The target is an ASCH domain-containing protein from Nitrososphaeria: MKCLSLKQPYAVLLATGKKTIEIRKWNTNFRGTFLIHASKNVNRDACSALGFDEYKLVKGAIIGKAFVYDVIKYTTKDIFLRDHQKHFSIEDINSNQSFKRYGFLVKDHLEFGEEIPYLGKLGFFEVSDLSI

The starting design is a 90-residue minibinder: MEIERRIREREGPEAARFMMELARLAVELLNRVRRRNGRPPVSEEEVAAYLAGRPEELRNRLQYYRRNGDRELRRLVAEVVIALVLADLN

Predicted structure:
Amino acid sequence: MKCLSLKQPYAVLLATGKKTIEIRKWNTNFRGTFLIHASKNVNRDACSALGFDEYKLVKGAIIGKAFVYDVIKYTTKDIFLRDHQKHFSIEDINSNQSFKRYGFLVKDHLEFGEEIPYLGKLGFFEVSDLSI
Amino acid sequence: MEIERRIREREGPEAARFMMELARLAVELLNRVRRRNGRPPVSEEEVAAYLAGRPEELRNRLQYYRRNGDRELRRLVAEVVIALVLADLN
Repeated sequence: MKCLSLKQPYAVLLATGKKTIEIRKWNTNFRGTFLIHASKNVNRDACSALGFDEYKLVKGAIIGKAFVYDVIKYTTKDIFLRDHQKHFSIEDINSNQSFKRYGFLVKDHLEFGEEIPYLGKLGFFEVSDLSI
Repeated sequence: MEIERRIREREGPEAARFMMELARLAVELLNRVRRRNGRPPVSEEEVAAYLAGRPEELRNRLQYYRRNGDRELRRLVAEVVIALVLADLN
């Protein structure tokens, strides 16, 4: 089973379905069900801005699942900002650099309601299934 | 119990003990998740039956556990729980 690690509060936003686009600087051909892992690292600025108490959020654990059905490419800040209420990510709009991000489109969220402690890795990583 | 005996005969007593310990630990976390999702609890024997249906993987995991100890056991507990949650909760 594929798993994706996100910093809080983005992990809980994804697991509850409030966030339906995950922003990455890298593309993927993966489509399907994945596990949502809450990273040990927290995005404190995002927690403050979105009204989360970072100390109450789950860290270092799998908290739910969702489904990646497509990936879109953001090549302009305008289309990226238009989707803010779907991804909750903030980018520097004053940069003169070319803008490129990938949005993983997510559906079928499920919160497990319990944390399942697990070590996170970069990118989509395998949680060894015991269909094993 | 019958499942434990079958694995003890086919895979040896250490494999049977490992399987039963893994099932015992996994069922505790699994049933917490099931309760949160309105599901009835499952038995340790049901989890053991799941593991017994995968003897090659049980063998491989036992070898890795022998080398790595309790950290690998906790990882395996998490992976068993996830597999059984996904099979039931869709």

The site consists mostly of target loops between L110 and I132, with strand residues such as M1, L35 and K65. It offers hydrophobic side chains, exposed backbone and the acidic E114, and the binder meets it mainly with helices 2 and 5.

All structures and binding changes here are computed, with none measured in the lab. Each variant applies edits to the baseline, meaning the best binder so far.

## Variant 1

Q: Is N37S with L86R a predicted gain, loss or neutral change for binding?

A: A large predicted loss. Binder N37 hydrogen-bonds to the backbone of target F112, and binder L86 rests on target M1, L35 and K65. The variant cannot be placed reliably. Serine may fall short of the backbone, or arginine may suit the lysine's neighbourhood poorly.

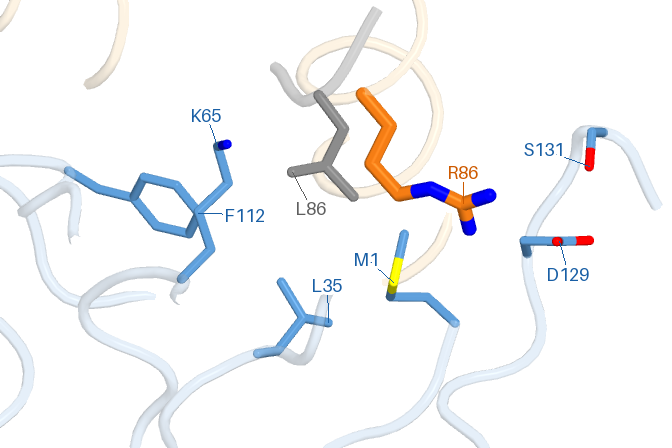
L86R overlaid on the baseline pose near target M1, L35 and K65, with the old side chain gray, the new one orange and target residues blue. These views use one predicted model apiece and draw its polar contacts as dashes; the text goes by what most predictions agree on, which may be fewer bonds.

## Variant 2

Q: What happens to predicted binding when the binder carries R61A and V81M?

A: It deteriorates sharply. Binder R61 only grazes target S128 and L130, as binder V81 does target I116. The variant's position is uncertain, and such light contacts do not explain the drop.

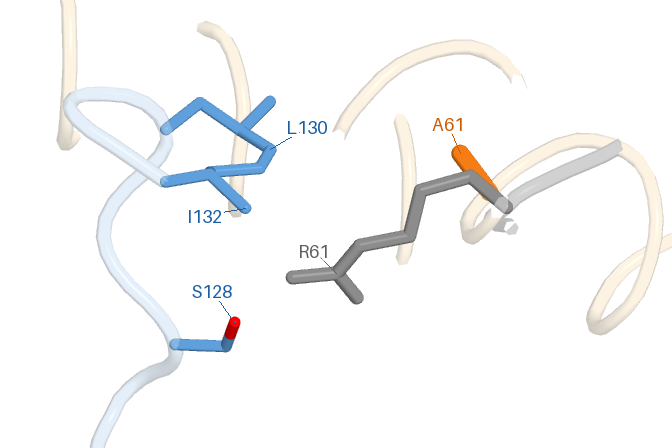
R61A overlaid on the baseline pose, with target S128, L130 and I132.

## Variant 3

Q: Would E57F with R61E strengthen the binder's grip?

A: No, predicted binding stays roughly where it was, so the baseline stands. Binder position 57 trades target I132 for L130, and position 61 loses its faint contact. Binder A83 also reaches L130, while binder R75 loses its hydrogen bond to target Y118. These changes may cancel out.

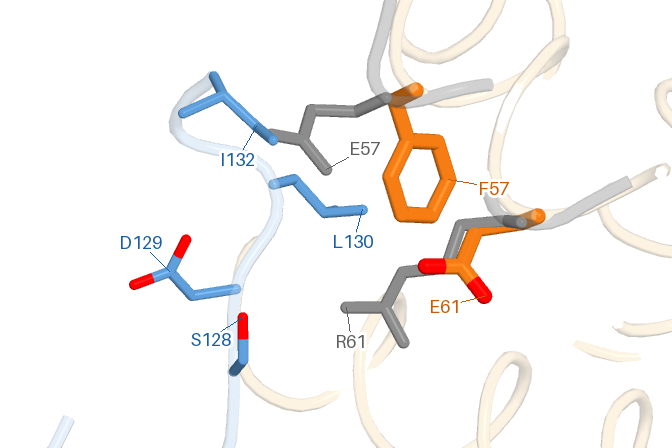
E57F and R61E beside target S128, L130 and I132.

## Variant 4

Q: Is the modelled effect of R32H with A78Q on affinity positive, negative or null?

A: Strongly negative. Binder R32 forms a salt bridge with target E114, and binder A78 lies against target Y118. No dependable complex emerges. The shorter, mostly neutral histidine may forfeit the bridge, or glutamine may crowd the tyrosine.

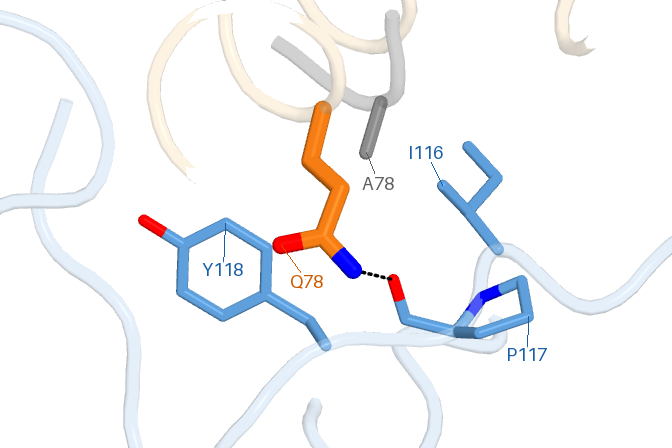
A78Q beside target I116, P117 and Y118.

## Variant 5

Q: Is the variant with R32M and R54P expected to keep, gain or lose binding?

A: It is expected to lose a great deal. Methionine cannot reproduce the salt bridge to target E114, and proline may distort the binder loop where R54 meets target S131. Without a trustworthy pose, both remain inferences.

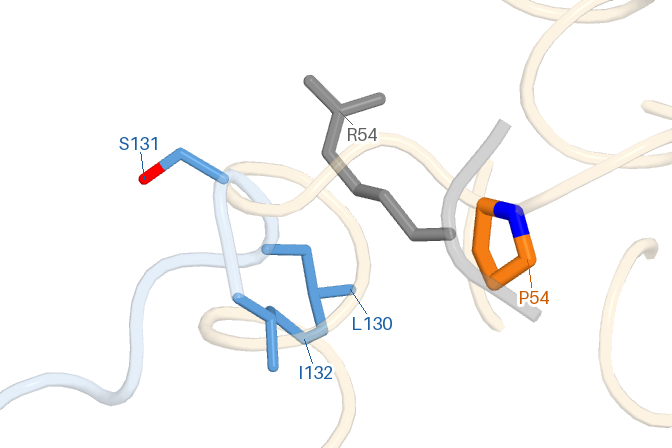
R54P overlaid on the baseline pose, with target L130, S131 and I132.

## Variant 6

Q: True or false: R61M with Y65R weakens predicted binding.

A: True, and by a wide margin. Binder M61 settles against target L130, which the arginine only brushes, while binder position 65 makes no lasting contact in either form. The contacts leave this result unexplained.

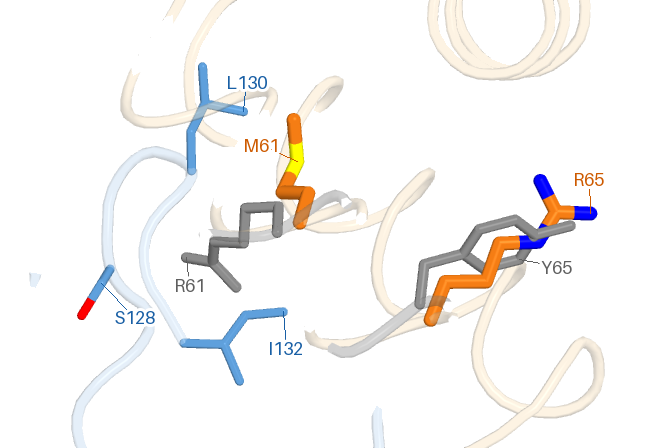
R61M and Y65R with target S128, L130 and I132.

## Variant 7

Q: Does A78R with L86I count as a gain, loss or neutral change in computed binding?

A: A large computed loss, with no reliable placement. Arginine may be too bulky where binder A78 meets target Y118. Isoleucine stays hydrophobic, but its different branching could fit less well against target M1, L35 and K65.

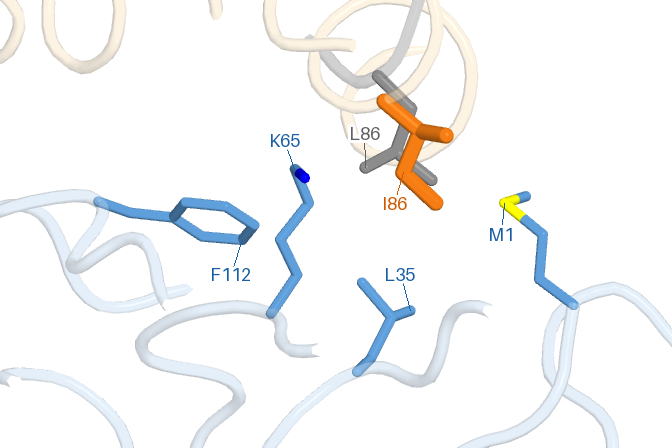
L86I beside target M1, L35, K65 and F112.

## Variant 8

Q: How does binding respond when the binder carries V33T and I82W?

A: It is predicted to deteriorate badly. Binder V33 touches target E114, and binder I82 nestles against target L35 and I116. The new arrangement is unresolved, but tryptophan may overfill that hydrophobic spot, and threonine adds polarity where valine packs.

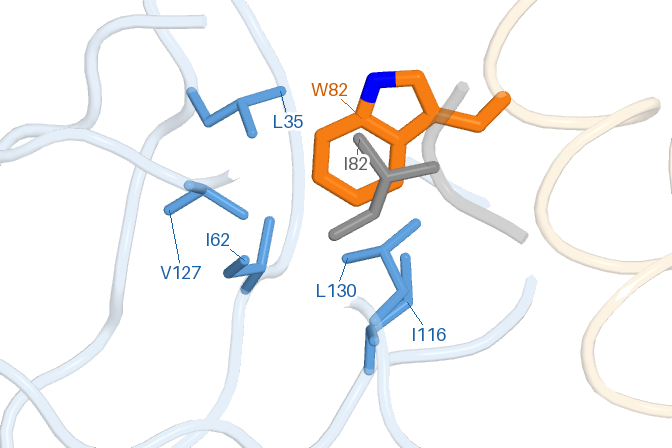
I82W among target L35, I62, I116 and V127.

## Variant 9

Q: Would E79N with V85I tighten the binder's hold?

A: No, the modelled grip is far weaker. Binder E79 hydrogen-bonds to target Y118 and touches S128, while binder V85 meets target F112. The variant has no convincing pose. Asparagine may be too short for that bond, though the isoleucine could also contribute.

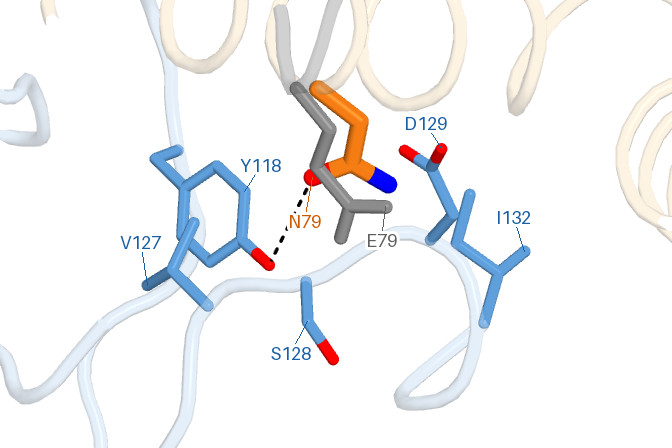
E79N near target Y118, V127 and S128.

## Variant 10

Q: Do E79V and V81K have a positive, negative or null effect on predicted affinity?

A: A strongly negative one. Binder V79 touches target D129 and L130, giving up the hydrogen bond to Y118. Binder K81 gains a salt bridge to target E114, but the pose shifts and binder R36 loses its own. A new ion pair can evidently accompany a poorer overall fit.

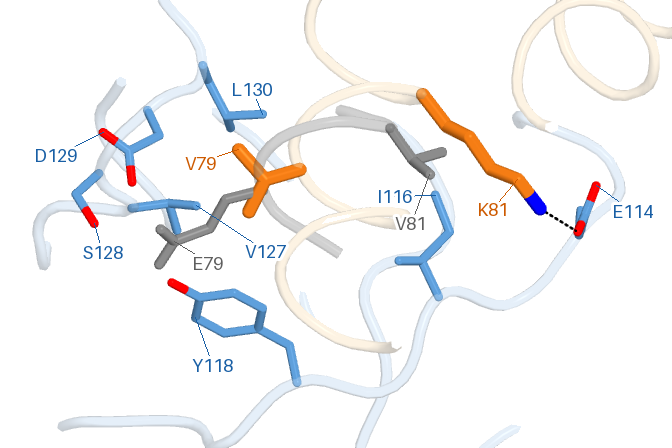
E79V and V81K with target E114, Y118, D129 and L130.

## Variant 11

Q: Should we expect Y50W with V80A to keep, gain or lose binding?

A: It is predicted to lose binding. Binder Y50 skims target S131, whereas W50 holds no stable contact, and neither does binder position 80 before or after. Binder V33 and R36 even gain packing on target F112, so the contacts offer no clear cause.

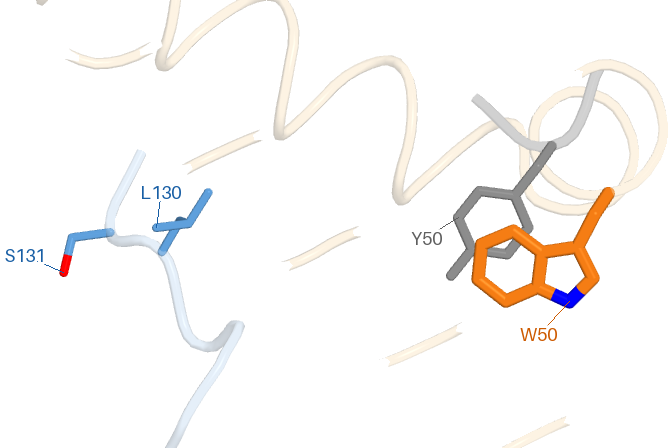
Y50W near target L130 and S131.

## Variant 12

Q: True or false: N37F with R61Y makes a weaker binder.

A: True, it is predicted to be much weaker, and its placement is uncertain. Phenylalanine's side chain cannot make binder N37's hydrogen bond to the target F112 backbone. That is a plausible cost, though it cannot be separated from the effect of R61Y.

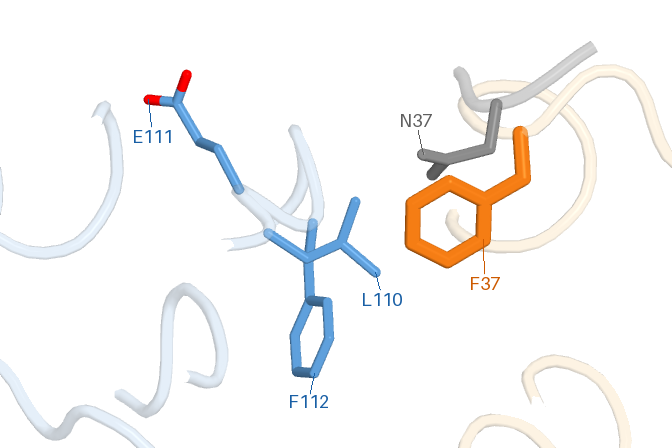
N37F beside target L110, E111 and F112.

## Variant 13

Q: How would you label R61K with R75H for binding: gain, loss or neutral?

A: A predicted loss. Binder K61 stays marginal, while binder H75 keeps the hydrogen bond and packing with target Y118 and removes a like charge near target K121. However, packing disappears between binder E79 and target Y118, and between binder L86 and target L35, which may outweigh that relief.

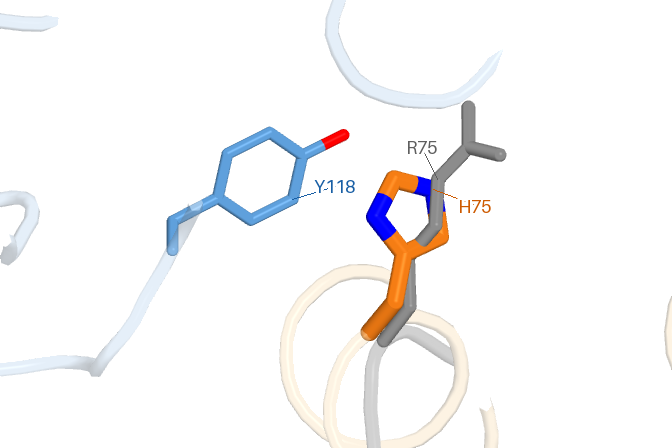
R75H beside target Y118.

## Variant 14

Q: What becomes of binding with V33R and I82V?

A: Computed binding falls steeply, and no clear pose remains. Valine may underfill the space against target L35 and I116. Arginine could in principle pair with target E114, but may instead crowd binder R32 and R36, which already do so.

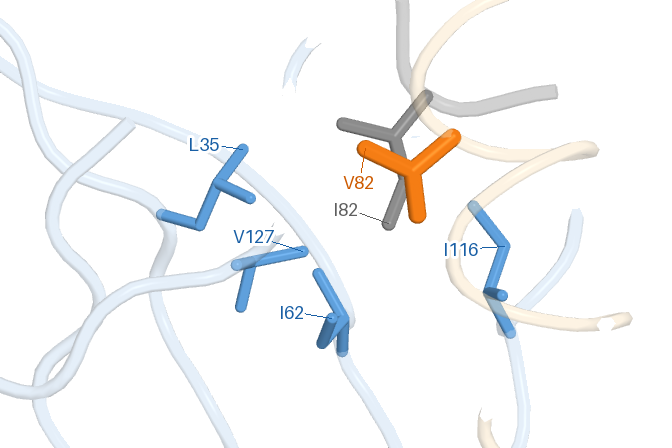
I82V among target L35, I62, I116 and V127.

## Variant 15

Q: Would N37H with E57Q strengthen the grip on the target?

A: Yes, predicted binding strengthens, and this variant becomes the baseline. Binder H37 keeps the hydrogen bond to the target F112 backbone, adds one to the E111 backbone and rests on L110. A ring that also hydrogen-bonds seems to suit this loop.

Binder Q57 moves from target I132 to L130. Binder I82 gains target I62, binder L86 exchanges target L35 for F112, and binder R75 no longer sits near target K121. Neither edit can be credited alone.

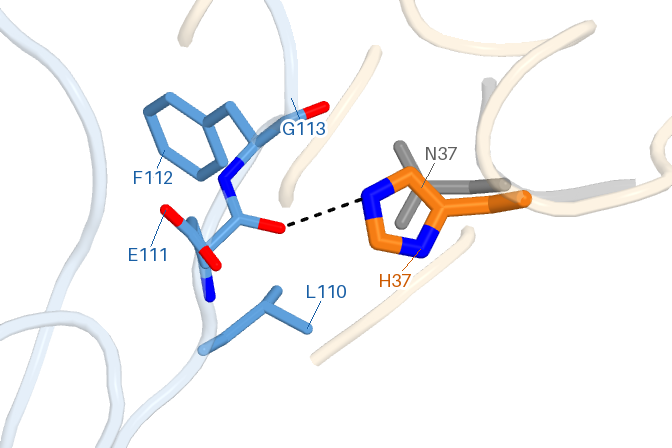
N37H beside target L110, E111, F112 and G113.

## Variant 16

Q: Is the expected effect of I3L with L29Y on affinity positive, negative or null?

A: Markedly negative. Binder position 3 has no persistent target contact either way. Binder L29 lies on target I116, whereas Y29 meets P117, and the newly gained contacts of binder I82 and L86 disappear. The larger ring may unsettle the neighbouring packing.

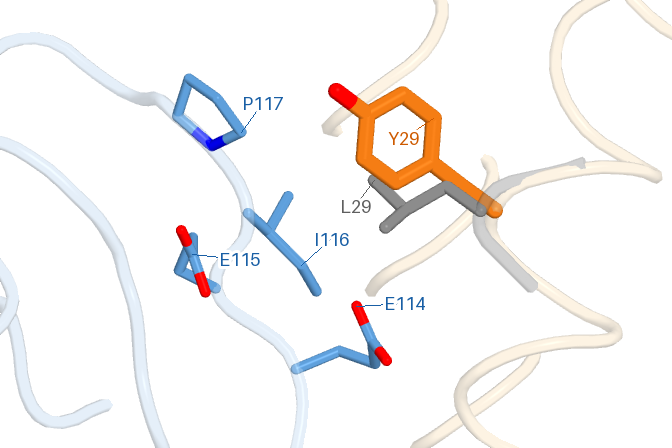
L29Y near target E114, I116 and P117.

## Variant 17

Q: Is A78S with V85F expected to keep, gain or lose binding?

A: It is expected to gain, and both edits join the baseline. Binder S78 replaces packing on target Y118 with a hydrogen bond to the P117 backbone. Binder F85 keeps valine's partner, target F112, which binder H37 now also packs against.

The new bond and aromatic packing may together outweigh two apparent costs: binder N90 loses a hydrogen bond to target K65, and binder R75 is again close to target K121.

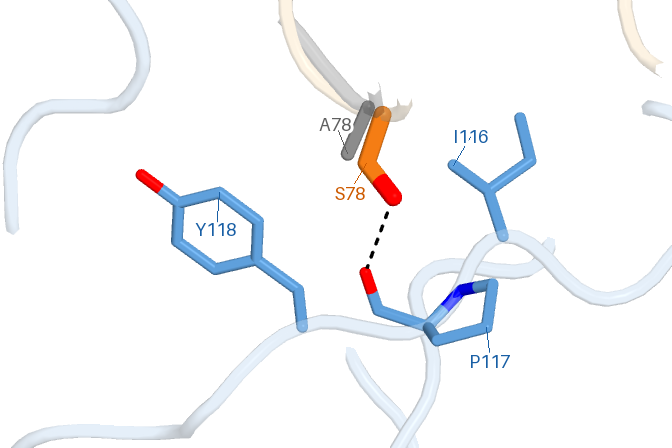
A78S beside target I116, P117 and Y118.

## Variant 18

Q: True or false: Y50D with Q57E lowers predicted binding.

A: True, it is modelled as weaker, and the baseline stays. Binder position 50 has no consistent contact before or after, and position 57 remains on target L130. Both edits add negative charge, but the contacts do not reveal a cause.

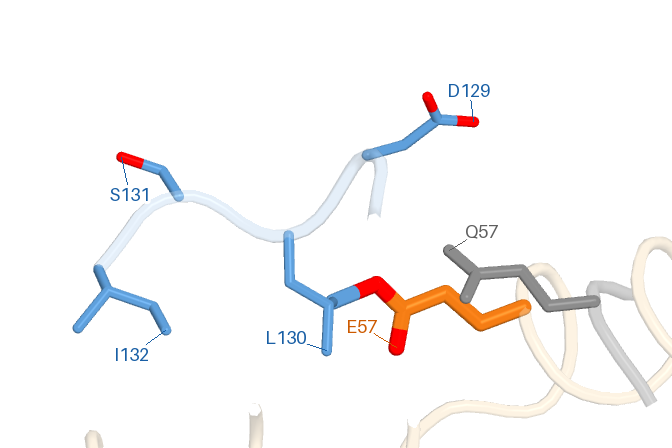
Q57E near target D129, L130, S131 and I132.

## The resulting design

The best design is variant 17, which carries N37H, E57Q, A78S and V85F. It is predicted to bind far better than the start, with a confidently modelled interface.

Its sequence is: MEIERRIREREGPEAARFMMELARLAVELLNRVRRRHGRPPVSEEEVAAYLAGRPEQLRNRLQYYRRNGDRELRRLVSEVVIALFLADLN

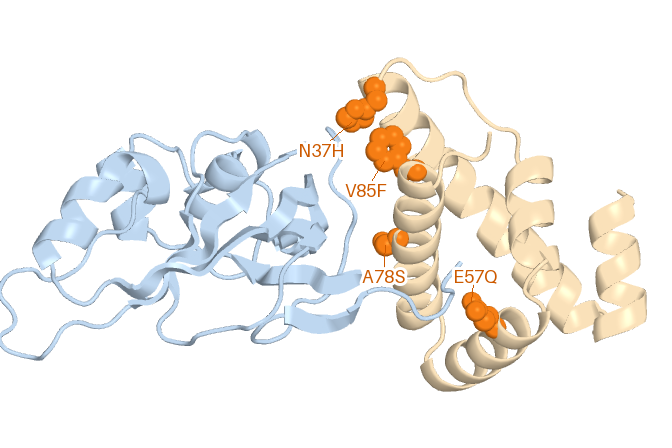
The whole final complex, with the target pale blue, the binder pale orange and the side chains that differ from the start as orange spheres.

## What this target wants

Because the edits come in pairs, preferences at single positions are inferences. On binder helix 2, the predictions favor leucine at 29 against target I116, valine at 33 against F112 and E114, and arginines at 32 and 36 pairing with E114. At binder position 37, they favor histidine, which both packs and bonds to the target backbone.

On binder helix 5, they favor R75 and E79 hydrogen-bonding to target Y118, and a small polar residue at 78 for the P117 backbone. Hydrophobic binder residues I82, F85 and L86 cover the patch formed by target M1, L35, I62, K65, F112 and I116. Binder Q57, L76 and V80 gather around target L130.

The predictions disfavor variants that remove binder R32 or E79, put long side chains at 78 or 81, resize I82, enlarge L29 or replace L86. They favor keeping the salt bridges and hydrophobic fit while adding hydrogen bonds to the target's exposed loop backbone.